The target is riboflavin kinase from Nocardioides: DGGPQVWSSTYIRNCLTAGDVAGAAEALGRPFAVRGVVVKGDQRGRELGFPTANVPTPVDGAAPADGVYAGRLTRLDTGETYPAAISVGTNPTFDGERERRVESYVLDRDDLELYGVEVEVAFIERLRGMVKFEGIDALVETMHGDVRRAREILA

The starting design is an 86-residue minibinder: SYEEFFKNIENAEEILEELFDMLKELVENHDNLDKKLVEKIKDYIRKHFKEEFANILLDILDGYGGSLSQMDLFIIIAILRKKVSE

Here is the predicted structure of the unmutated complex.
Amino acid sequence: DGGPQVWSSTYIRNCLTAGDVAGAAEALGRPFAVRGVVVKGDQRGRELGFPTANVPTPVDGAAPADGVYAGRLTRLDTGETYPAAISVGTNPTFDGERERRVESYVLDRDDLELYGVEVEVAFIERLRGMVKFEGIDALVETMHGDVRRAREILA
Amino acid sequence: SYEEFFKNIENAEEILEELFDMLKELVENHDNLDKKLVEKIKDYIRKHFKEEFANILLDILDGYGGSLSQMDLFIIIAILRKKVSE
Repeated sequence: DGGPQVWSSTYIRNCLTAGDVAGAAEALGRPFAVRGVVVKGDQRGRELGFPTANVPTPVDGAAPADGVYAGRLTRLDTGETYPAAISVGTNPTFDGERERRVESYVLDRDDLELYGVEVEVAFIERLRGMVKFEGIDALVETMHGDVRRAREILA
Repeated sequence: SYEEFFKNIENAEEILEELFDMLKELVENHDNLDKKLVEKIKDYIRKHFKEEFANILLDILDGYGGSLSQMDLFIIIAILRKKVSE
């Protein structure tokens, strides 16, 4: 391992804080990933035909900077892996706490049942940081662009 | 179609635009969850959407107590636009 003793856990943490998942992956020798059980938010999307796979992560746990990423979701019960656009965000909650959400939109699939399944979400490339949008059309256009870029990167 | 979702189709596009603007405002408040806005959005959904679809939208909103992400908003918009076009 020509690289591991040069790269430390501090370096990996700095990469993640900067959203540099490619740099973190180089240091780790593999993509950085989070693992968890897909929670109830996906049931809502499933009823409407476009489920997201939401994996709760602790606010104080390791995760890339808020932003949108291209990556892969692997369901651990079958080992199947899917390309995804991944959103990392920290939101206020009703009780005044904050929560971090890692939400994966699996590309070009509407037939997956992931609620309650343990998955691993691997981060390949940062597409952008979180931004405010001037209007709904701008948000939709940007998110469609994210999906297109993720598809190209992961092809 | 609009008739499957809305109680009154004459204003359907205006209703969607206002709903999405309120949801955007909710999502963009990073400091706190605006509980009054959450309730306003819920009342607006109940007022304008047929019960079956209102319940689906309300379930989405209630799932995280109104704590929606930009990804959630994008998905909601995409689904509604697709269903309307069918």

At the site, the binder's fourth helix lies against a largely nonpolar surface formed by target Leu48, Phe50, Tyr105, Phe133 and a helix bearing Ile136, Leu139, Val140 and Met143. The binder's first helix meets target residues 132 to 136, while the loop preceding its fourth helix faces the charged target pair Arg101 and Glu103. Nothing here is measured; all structures and outcomes are computed predictions.

Trial 1 makes the substitution Ala78Ser, and the model expects improved binding. Neither alanine nor serine at this fourth-helix position holds a steady contact with the target. Nearby, target Phe50 exchanges binder Lys82 for Ile76, and binder Ile75 gains target Pro51. The benefit may therefore come from a small adjustment in how the helix sits. This variant becomes the working design, the basis for further substitutions until another improves on it.

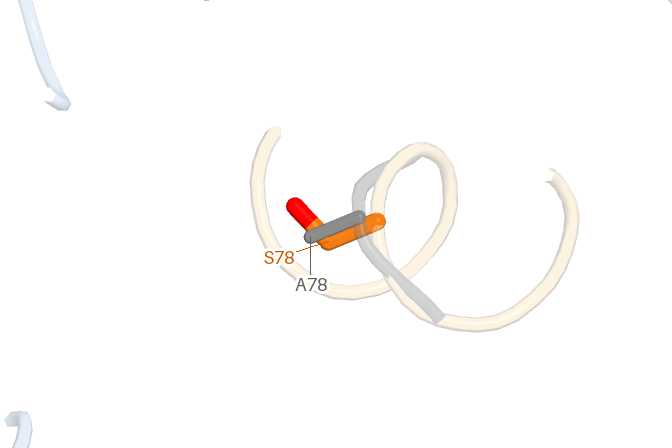
Ala78Ser is shown with the old side chain gray and the new one orange; target residues, blue in close-ups, are too distant to appear here. The close-ups each come from a single predicted structure, whose polar contacts are dashed; the description keeps to bonds found in a majority of the models.

Trial 2, Lys35Phe/Gly65Asn/Ile77Val, is predicted to give a better binder. In the second helix, binder Phe35 keeps lysine's packing against target Phe94 but cannot reproduce its hydrogen bond to that residue's backbone. Binder loop residue Asn65 also rests on Phe94, which glycine only grazed, and the smaller Val77 retains target Ile136 and Val140. Fuller enclosure of the Phe94 ring is a plausible cause, although no single substitution can be credited. All three are carried forward.

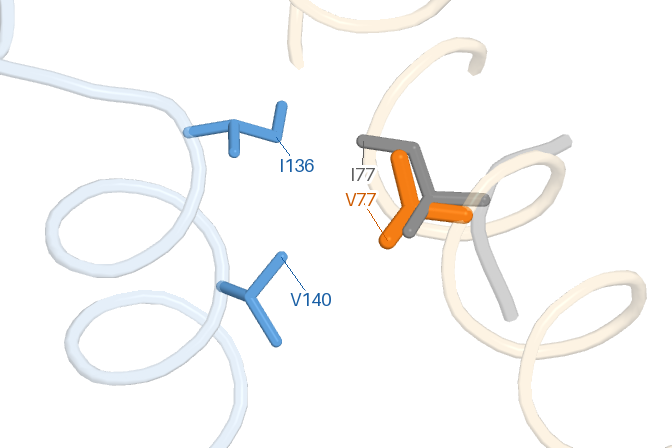
Ile77Val is shown with target Ile136 and Val140.

In trial 3, Leu73Phe, predicted engagement of the target wanes. Leucine at this fourth-helix position touches target Ile136, and phenylalanine reaches Leu139 as well. However, binder Lys24 and Glu28 lose contacts with target Lys132 and Phe133. The larger ring may gain its local packing at the expense of the neighboring first helix. Leu73 stays.

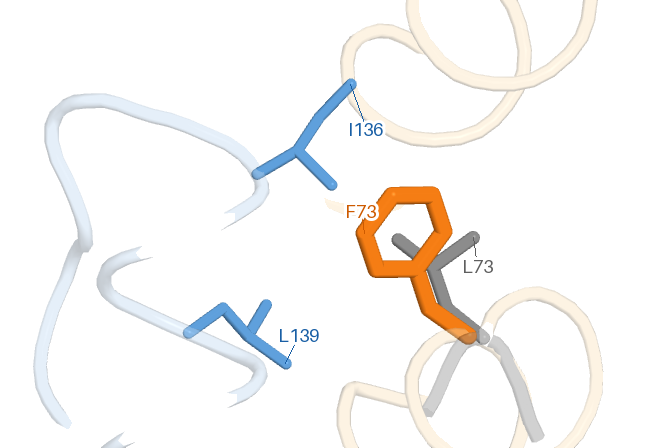
Leu73Phe is shown with target Ile136 and Leu139.

Given Phe35Trp/Ile60Leu/Leu73Met in trial 4, the model expects greatly diminished binding. Binder Trp35 still lies against target Phe94. In the third helix, Leu60 meets target Phe50 where isoleucine met Gly45 and Leu48, while binder Met73 gives up target Ile136 and only brushes Leu139. All three substitutions preserve nonpolar character, which suggests that shape matters too, but their effects cannot be separated. None is kept.

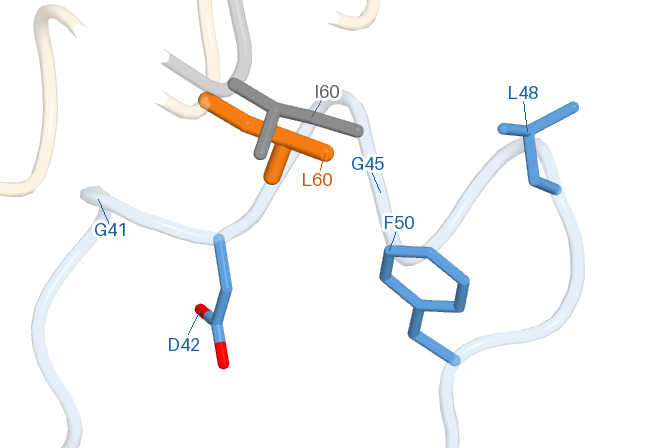
Ile60Leu is shown with target Gly45, Leu48, Phe50 and their neighbors.

Trial 5, Asp72Thr, is predicted to give a far worse binder. On the fourth helix, Asp72 forms a salt bridge with target Arg101 while sitting near the like charge of target Glu103. Threonine removes both the attraction and the repulsion and hydrogen bonds to Glu103. Elsewhere, binder Glu28 and Ser67 lose hydrogen bonds to the target backbone. This trial alone cannot distinguish an effect of charge from one of shape. Asp72 is retained.

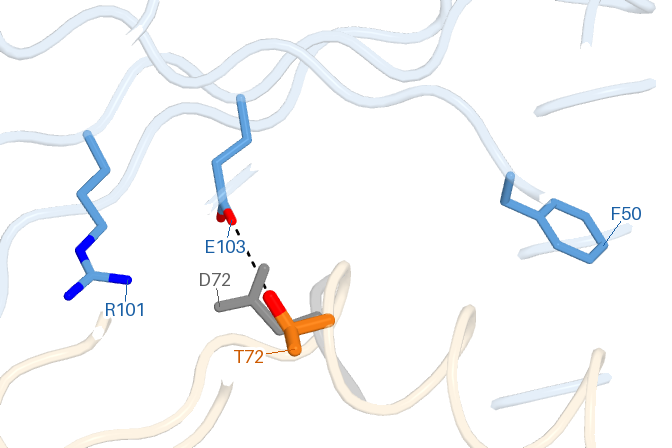
Asp72Thr is shown with target Phe50, Arg101 and Glu103.

In trial 6, Phe35Leu/Gln70Leu/Leu73Tyr, predicted engagement falls sharply. In the working design, Phe35 contacts target Phe94, Leu73 contacts target Ile136, and Gln70 on the fourth helix hydrogen bonds to the backbone of target Val131. The variant cannot be placed reliably on the target, so its contacts are unknown. A leucine side chain cannot supply glutamine's hydrogen bond, but any of the three changes could contribute. The set is discarded.

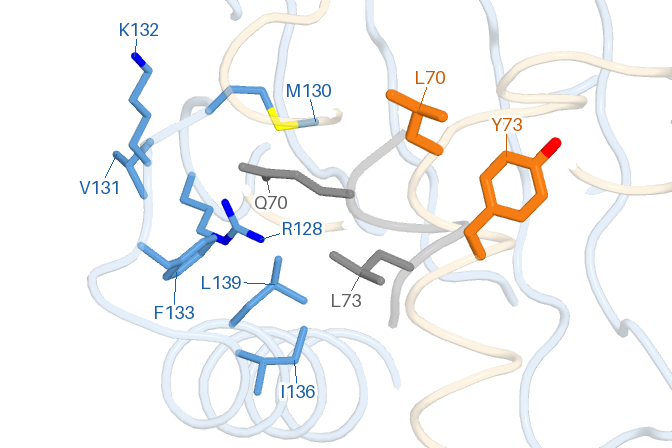
Gln70Leu and Leu73Tyr are overlaid on the earlier pose near target Val131, Phe133, Ile136 and Leu139.

Given Asp72Ser in trial 7, the model expects essentially unaltered binding. Like threonine, serine trades the salt bridge with target Arg101 for a hydrogen bond to target Glu103. The salt bridge thus appears replaceable, perhaps because the new bond and the relief of repulsion compensate. By inference, threonine's penalty arises from its extra methyl group, which branches close to the backbone and may fit poorly in this helix. The working design keeps Asp72.

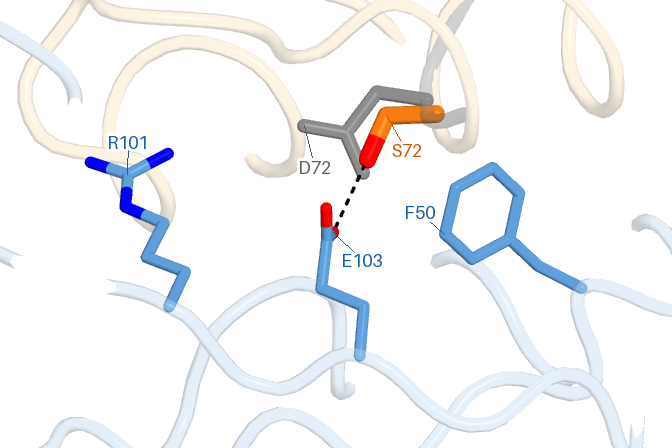
Asp72Ser is shown with target Phe50, Arg101 and Glu103.

Trial 8, Tyr64Pro, is predicted to give a better binder. Both residues lie against target Arg101 from the loop before the fourth helix, so that contact does not explain the gain. Proline restricts the backbone and may favor a useful loop shape. The first helix also changes partners: binder Lys24, Val27 and Glu28 gain target Ile136, Leu139 and Glu134, respectively, while contacts with target Lys132 and Phe133 lapse. Pro64 joins the working design.

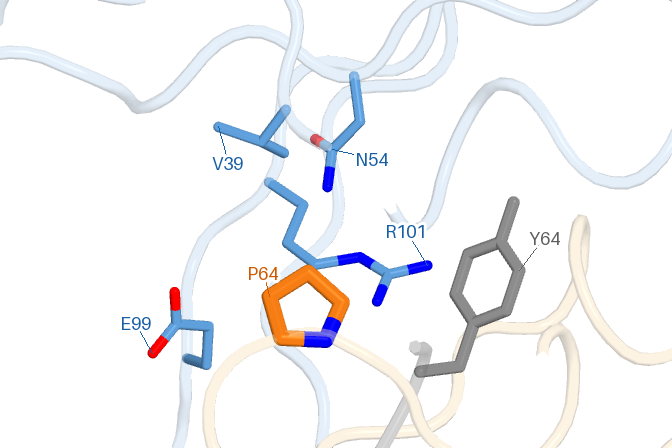
Tyr64Pro is shown with target Val39, Asn54, Glu99 and Arg101, the old binder overlaid on the new pose.

In trial 9, Glu28Val, predicted engagement persists about unchanged. Glu28, on the first helix, touches target Glu134 and Gly135 and hydrogen bonds to the Gly135 backbone. Valine keeps only the Glu134 contact, but binder Val27 reaches target Gly135 and binder Asp31 forms a salt bridge with target Lys132. These gains may offset the losses. The substitution is not adopted.

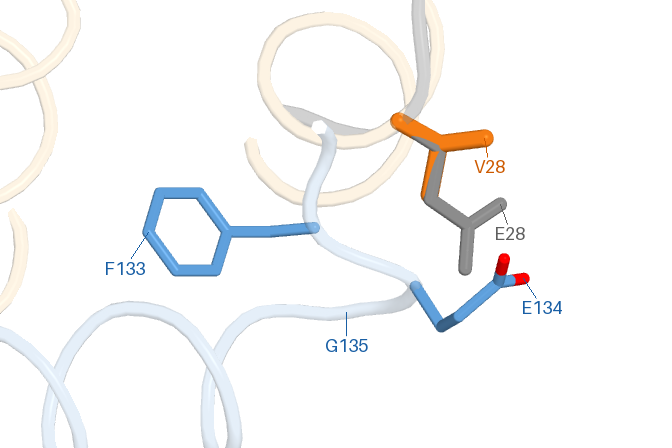
Glu28Val is shown with target Phe133, Glu134 and Gly135.

Given Glu28Ile in trial 10, the model expects much the same binding. Isoleucine behaves like valine, retaining target Glu134 while binder Val27 and Asp31 make the same new contacts. Two nonpolar replacements now suggest that glutamate's charge and hydrogen bond are dispensable here. Glu28 remains, since neither offers an advantage.

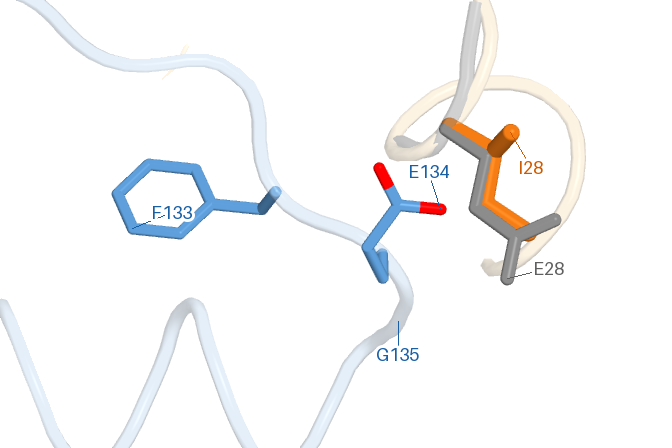
Glu28Ile is shown with target Phe133, Glu134 and Gly135.

Trial 11, His30Tyr, is predicted to be a neutral change. In the loop after the first helix, histidine scarcely reaches target Asn91 and Pro92, whereas the longer tyrosine hydrogen bonds to the former and packs against the latter. An added hydrogen bond can bring little net benefit, possibly because its partners must first give up bonds to water. His30 stays.

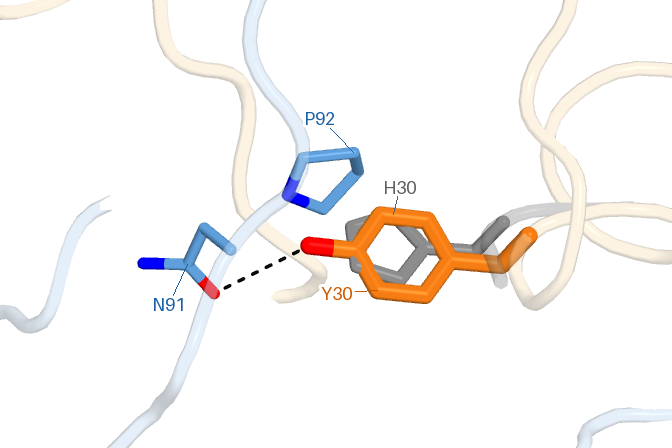
His30Tyr is shown with target Asn91 and Pro92.

In trial 12, Lys24Asp, predicted engagement holds roughly steady. Aspartate preserves this first-helix position's contacts with target Gly135 and Ile136 and adds a hydrogen bond to the Ile136 backbone. A carboxylate generally suits the exposed amides at the start of a helix, but binder Glu28 simultaneously loses its bond to target Gly135, so one interaction may simply replace another. Lys24 is kept.

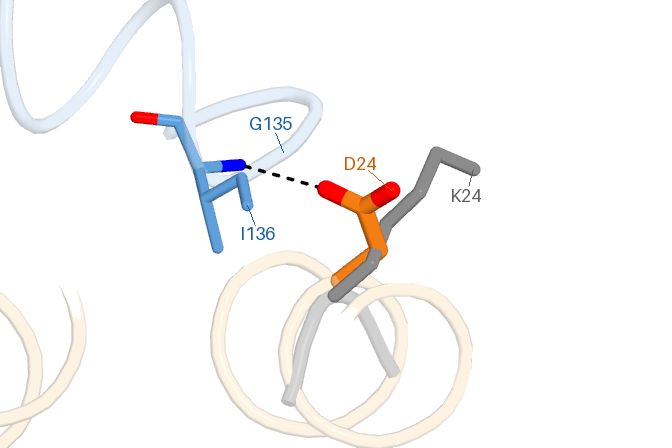
Lys24Asp is shown with target Gly135 and Ile136.

Given Ser67Leu in trial 13, the model expects diminished binding. This loop serine rests against target Glu99 and hydrogen bonds to target Arg101. Leucine bonds to Arg101 only through its backbone, and the binder shifts, separating its Val27 from target Leu139. A bulky nonpolar group probably fits poorly among these charged side chains. Ser67 remains.

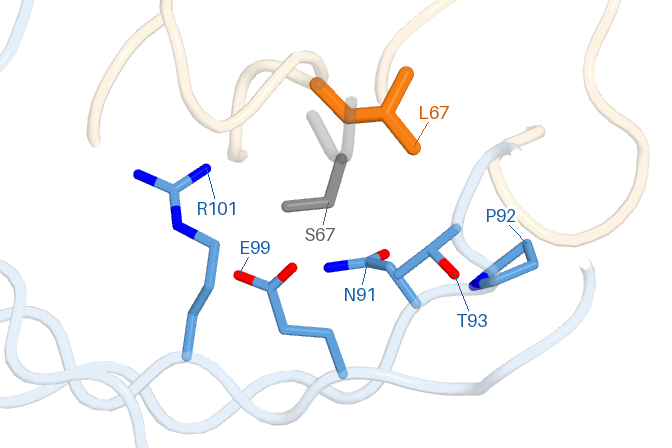
Ser67Leu is shown with target Asn91, Pro92, Thr93, Glu99 and Arg101.

Trial 14, Val27Ala, is predicted to give a worse binder. Valine extends from the first helix to target Leu139, whereas alanine only skims that residue and target Phe133, Gly135 and Ile136. Removing two methyl groups likely leaves this nonpolar patch underfilled, and new contacts in the binder's loops do not appear to compensate. Val27 is retained.

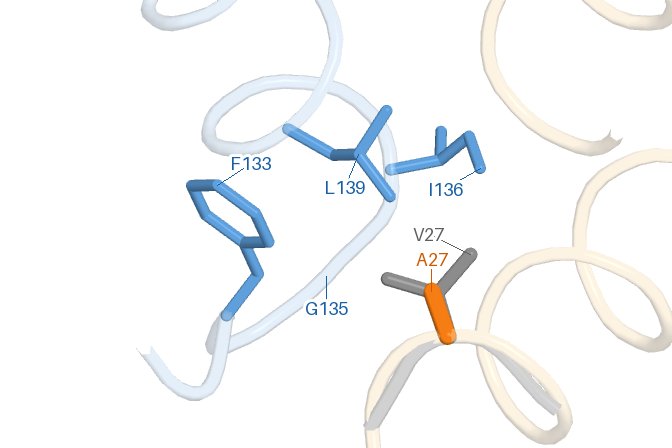
Val27Ala is shown with target Phe133, Gly135, Ile136 and Leu139.

In trial 15, Asn8Ser/Lys24Asn/Glu52Asp, predicted engagement drops steeply. Binder positions 8, in a loop, and 52, in the third helix, have no stable target contact before or after. Asn24 hydrogen bonds to the backbone of target Phe133 in place of lysine's packing against Gly135 and Ile136. The binder moves, and its Val27 leaves target Leu139. The contacts do not reveal which substitution drives the movement, and none is carried forward.

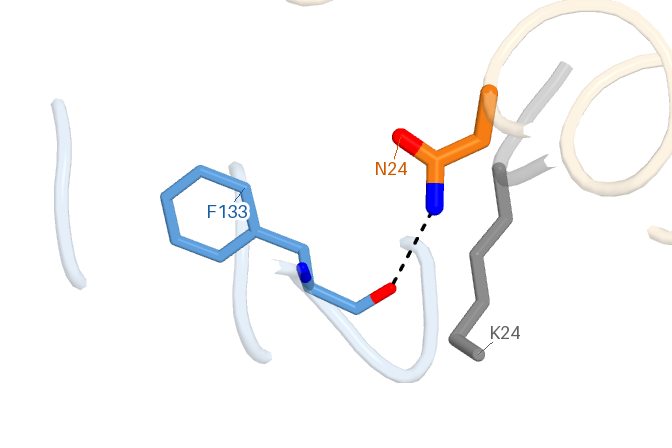
Lys24Asn is shown with target Phe133, the old binder overlaid on the new pose.

Given Gln70Leu alone in trial 16, the model expects greatly diminished binding. Glutamine lies against target Phe133 and hydrogen bonds to the Val131 backbone; with leucine, no dependable binding arrangement emerges. Leucine is similar in size but lacks the amide, suggesting that this bond helps locate the fourth helix. The substitution could by itself account for the outcome of trial 6. Gln70 stays.

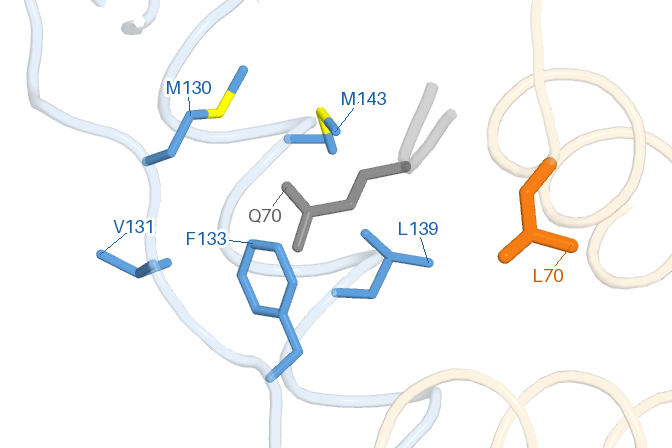
Gln70Leu is overlaid on the earlier pose near target Met130, Val131, Phe133, Leu139 and Met143.

Trial 17, Glu10Lys/Lys24Asn/His30Tyr, is predicted to be a neutral change. Binder loop position 10 makes no lasting target contact with either side chain, and Tyr30 again meets target Asn91 and Pro92. Binder Asn24 keeps target Gly135 and exchanges packing against Ile136 for a hydrogen bond to its backbone. Because asparagine is tolerated here, the loss in trial 15 may involve Asn8Ser, Glu52Asp or that particular combination. The working design is unchanged.

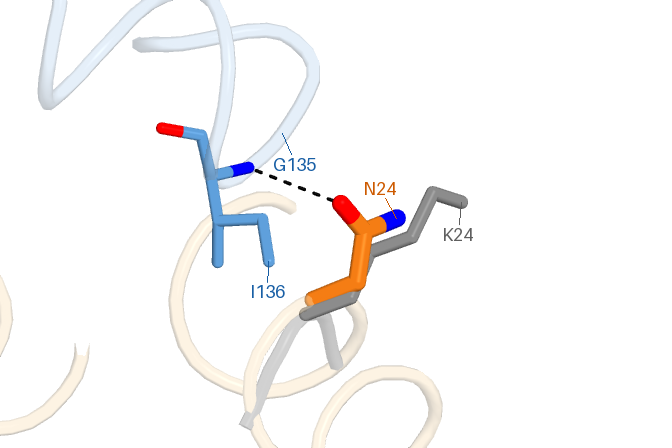
Lys24Asn is shown with target Gly135 and Ile136.

The best design overall is that of trial 8, Lys35Phe/Tyr64Pro/Gly65Asn/Ile77Val/Ala78Ser. Its interface is modelled with confidence, and its predicted binding is far better than that of the starting design.

Its sequence is: SYEEFFKNIENAEEILEELFDMLKELVENHDNLDFKLVEKIKDYIRKHFKEEFANILLDILDGPNGSLSQMDLFIIVSILRKKVSE

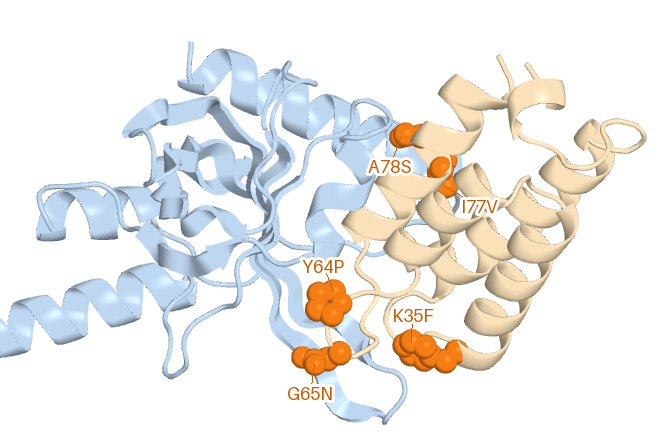
The whole final complex is shown with the target pale blue, the binder pale orange and the side chains that differ from the start as orange spheres.

Against this target, the predictions favor a helix with a nonpolar face and well-placed polar groups. Binder Met71, Phe74, Ile75, Val77 and Ile79 cover the surface running from target Leu48 and Phe50 through Tyr105 to Ile136 and His144, and binder Arg81 pairs with target Asp137, although none of these positions is varied alone. Single substitutions support glutamine at binder position 70 for the backbone of target Val131, valine at 27 for target Leu139, and a small polar residue at 67 beside target Glu99 and Arg101. They also favor proline at 64, serine at 78, and aspartate or serine at 72. Binder Phe35, against target residues 92 to 94, and Asn65, now bonded to target Glu99, are supported only as a group with Val77.

Binder positions 24, 28 and 30 accept different side chains with little predicted effect. The changes to avoid, according to the predictions, are leucine at the polar positions 67 and 70, the branched threonine at 72, the bulkier phenylalanine in place of Leu73, and truncation of Val27 to alanine.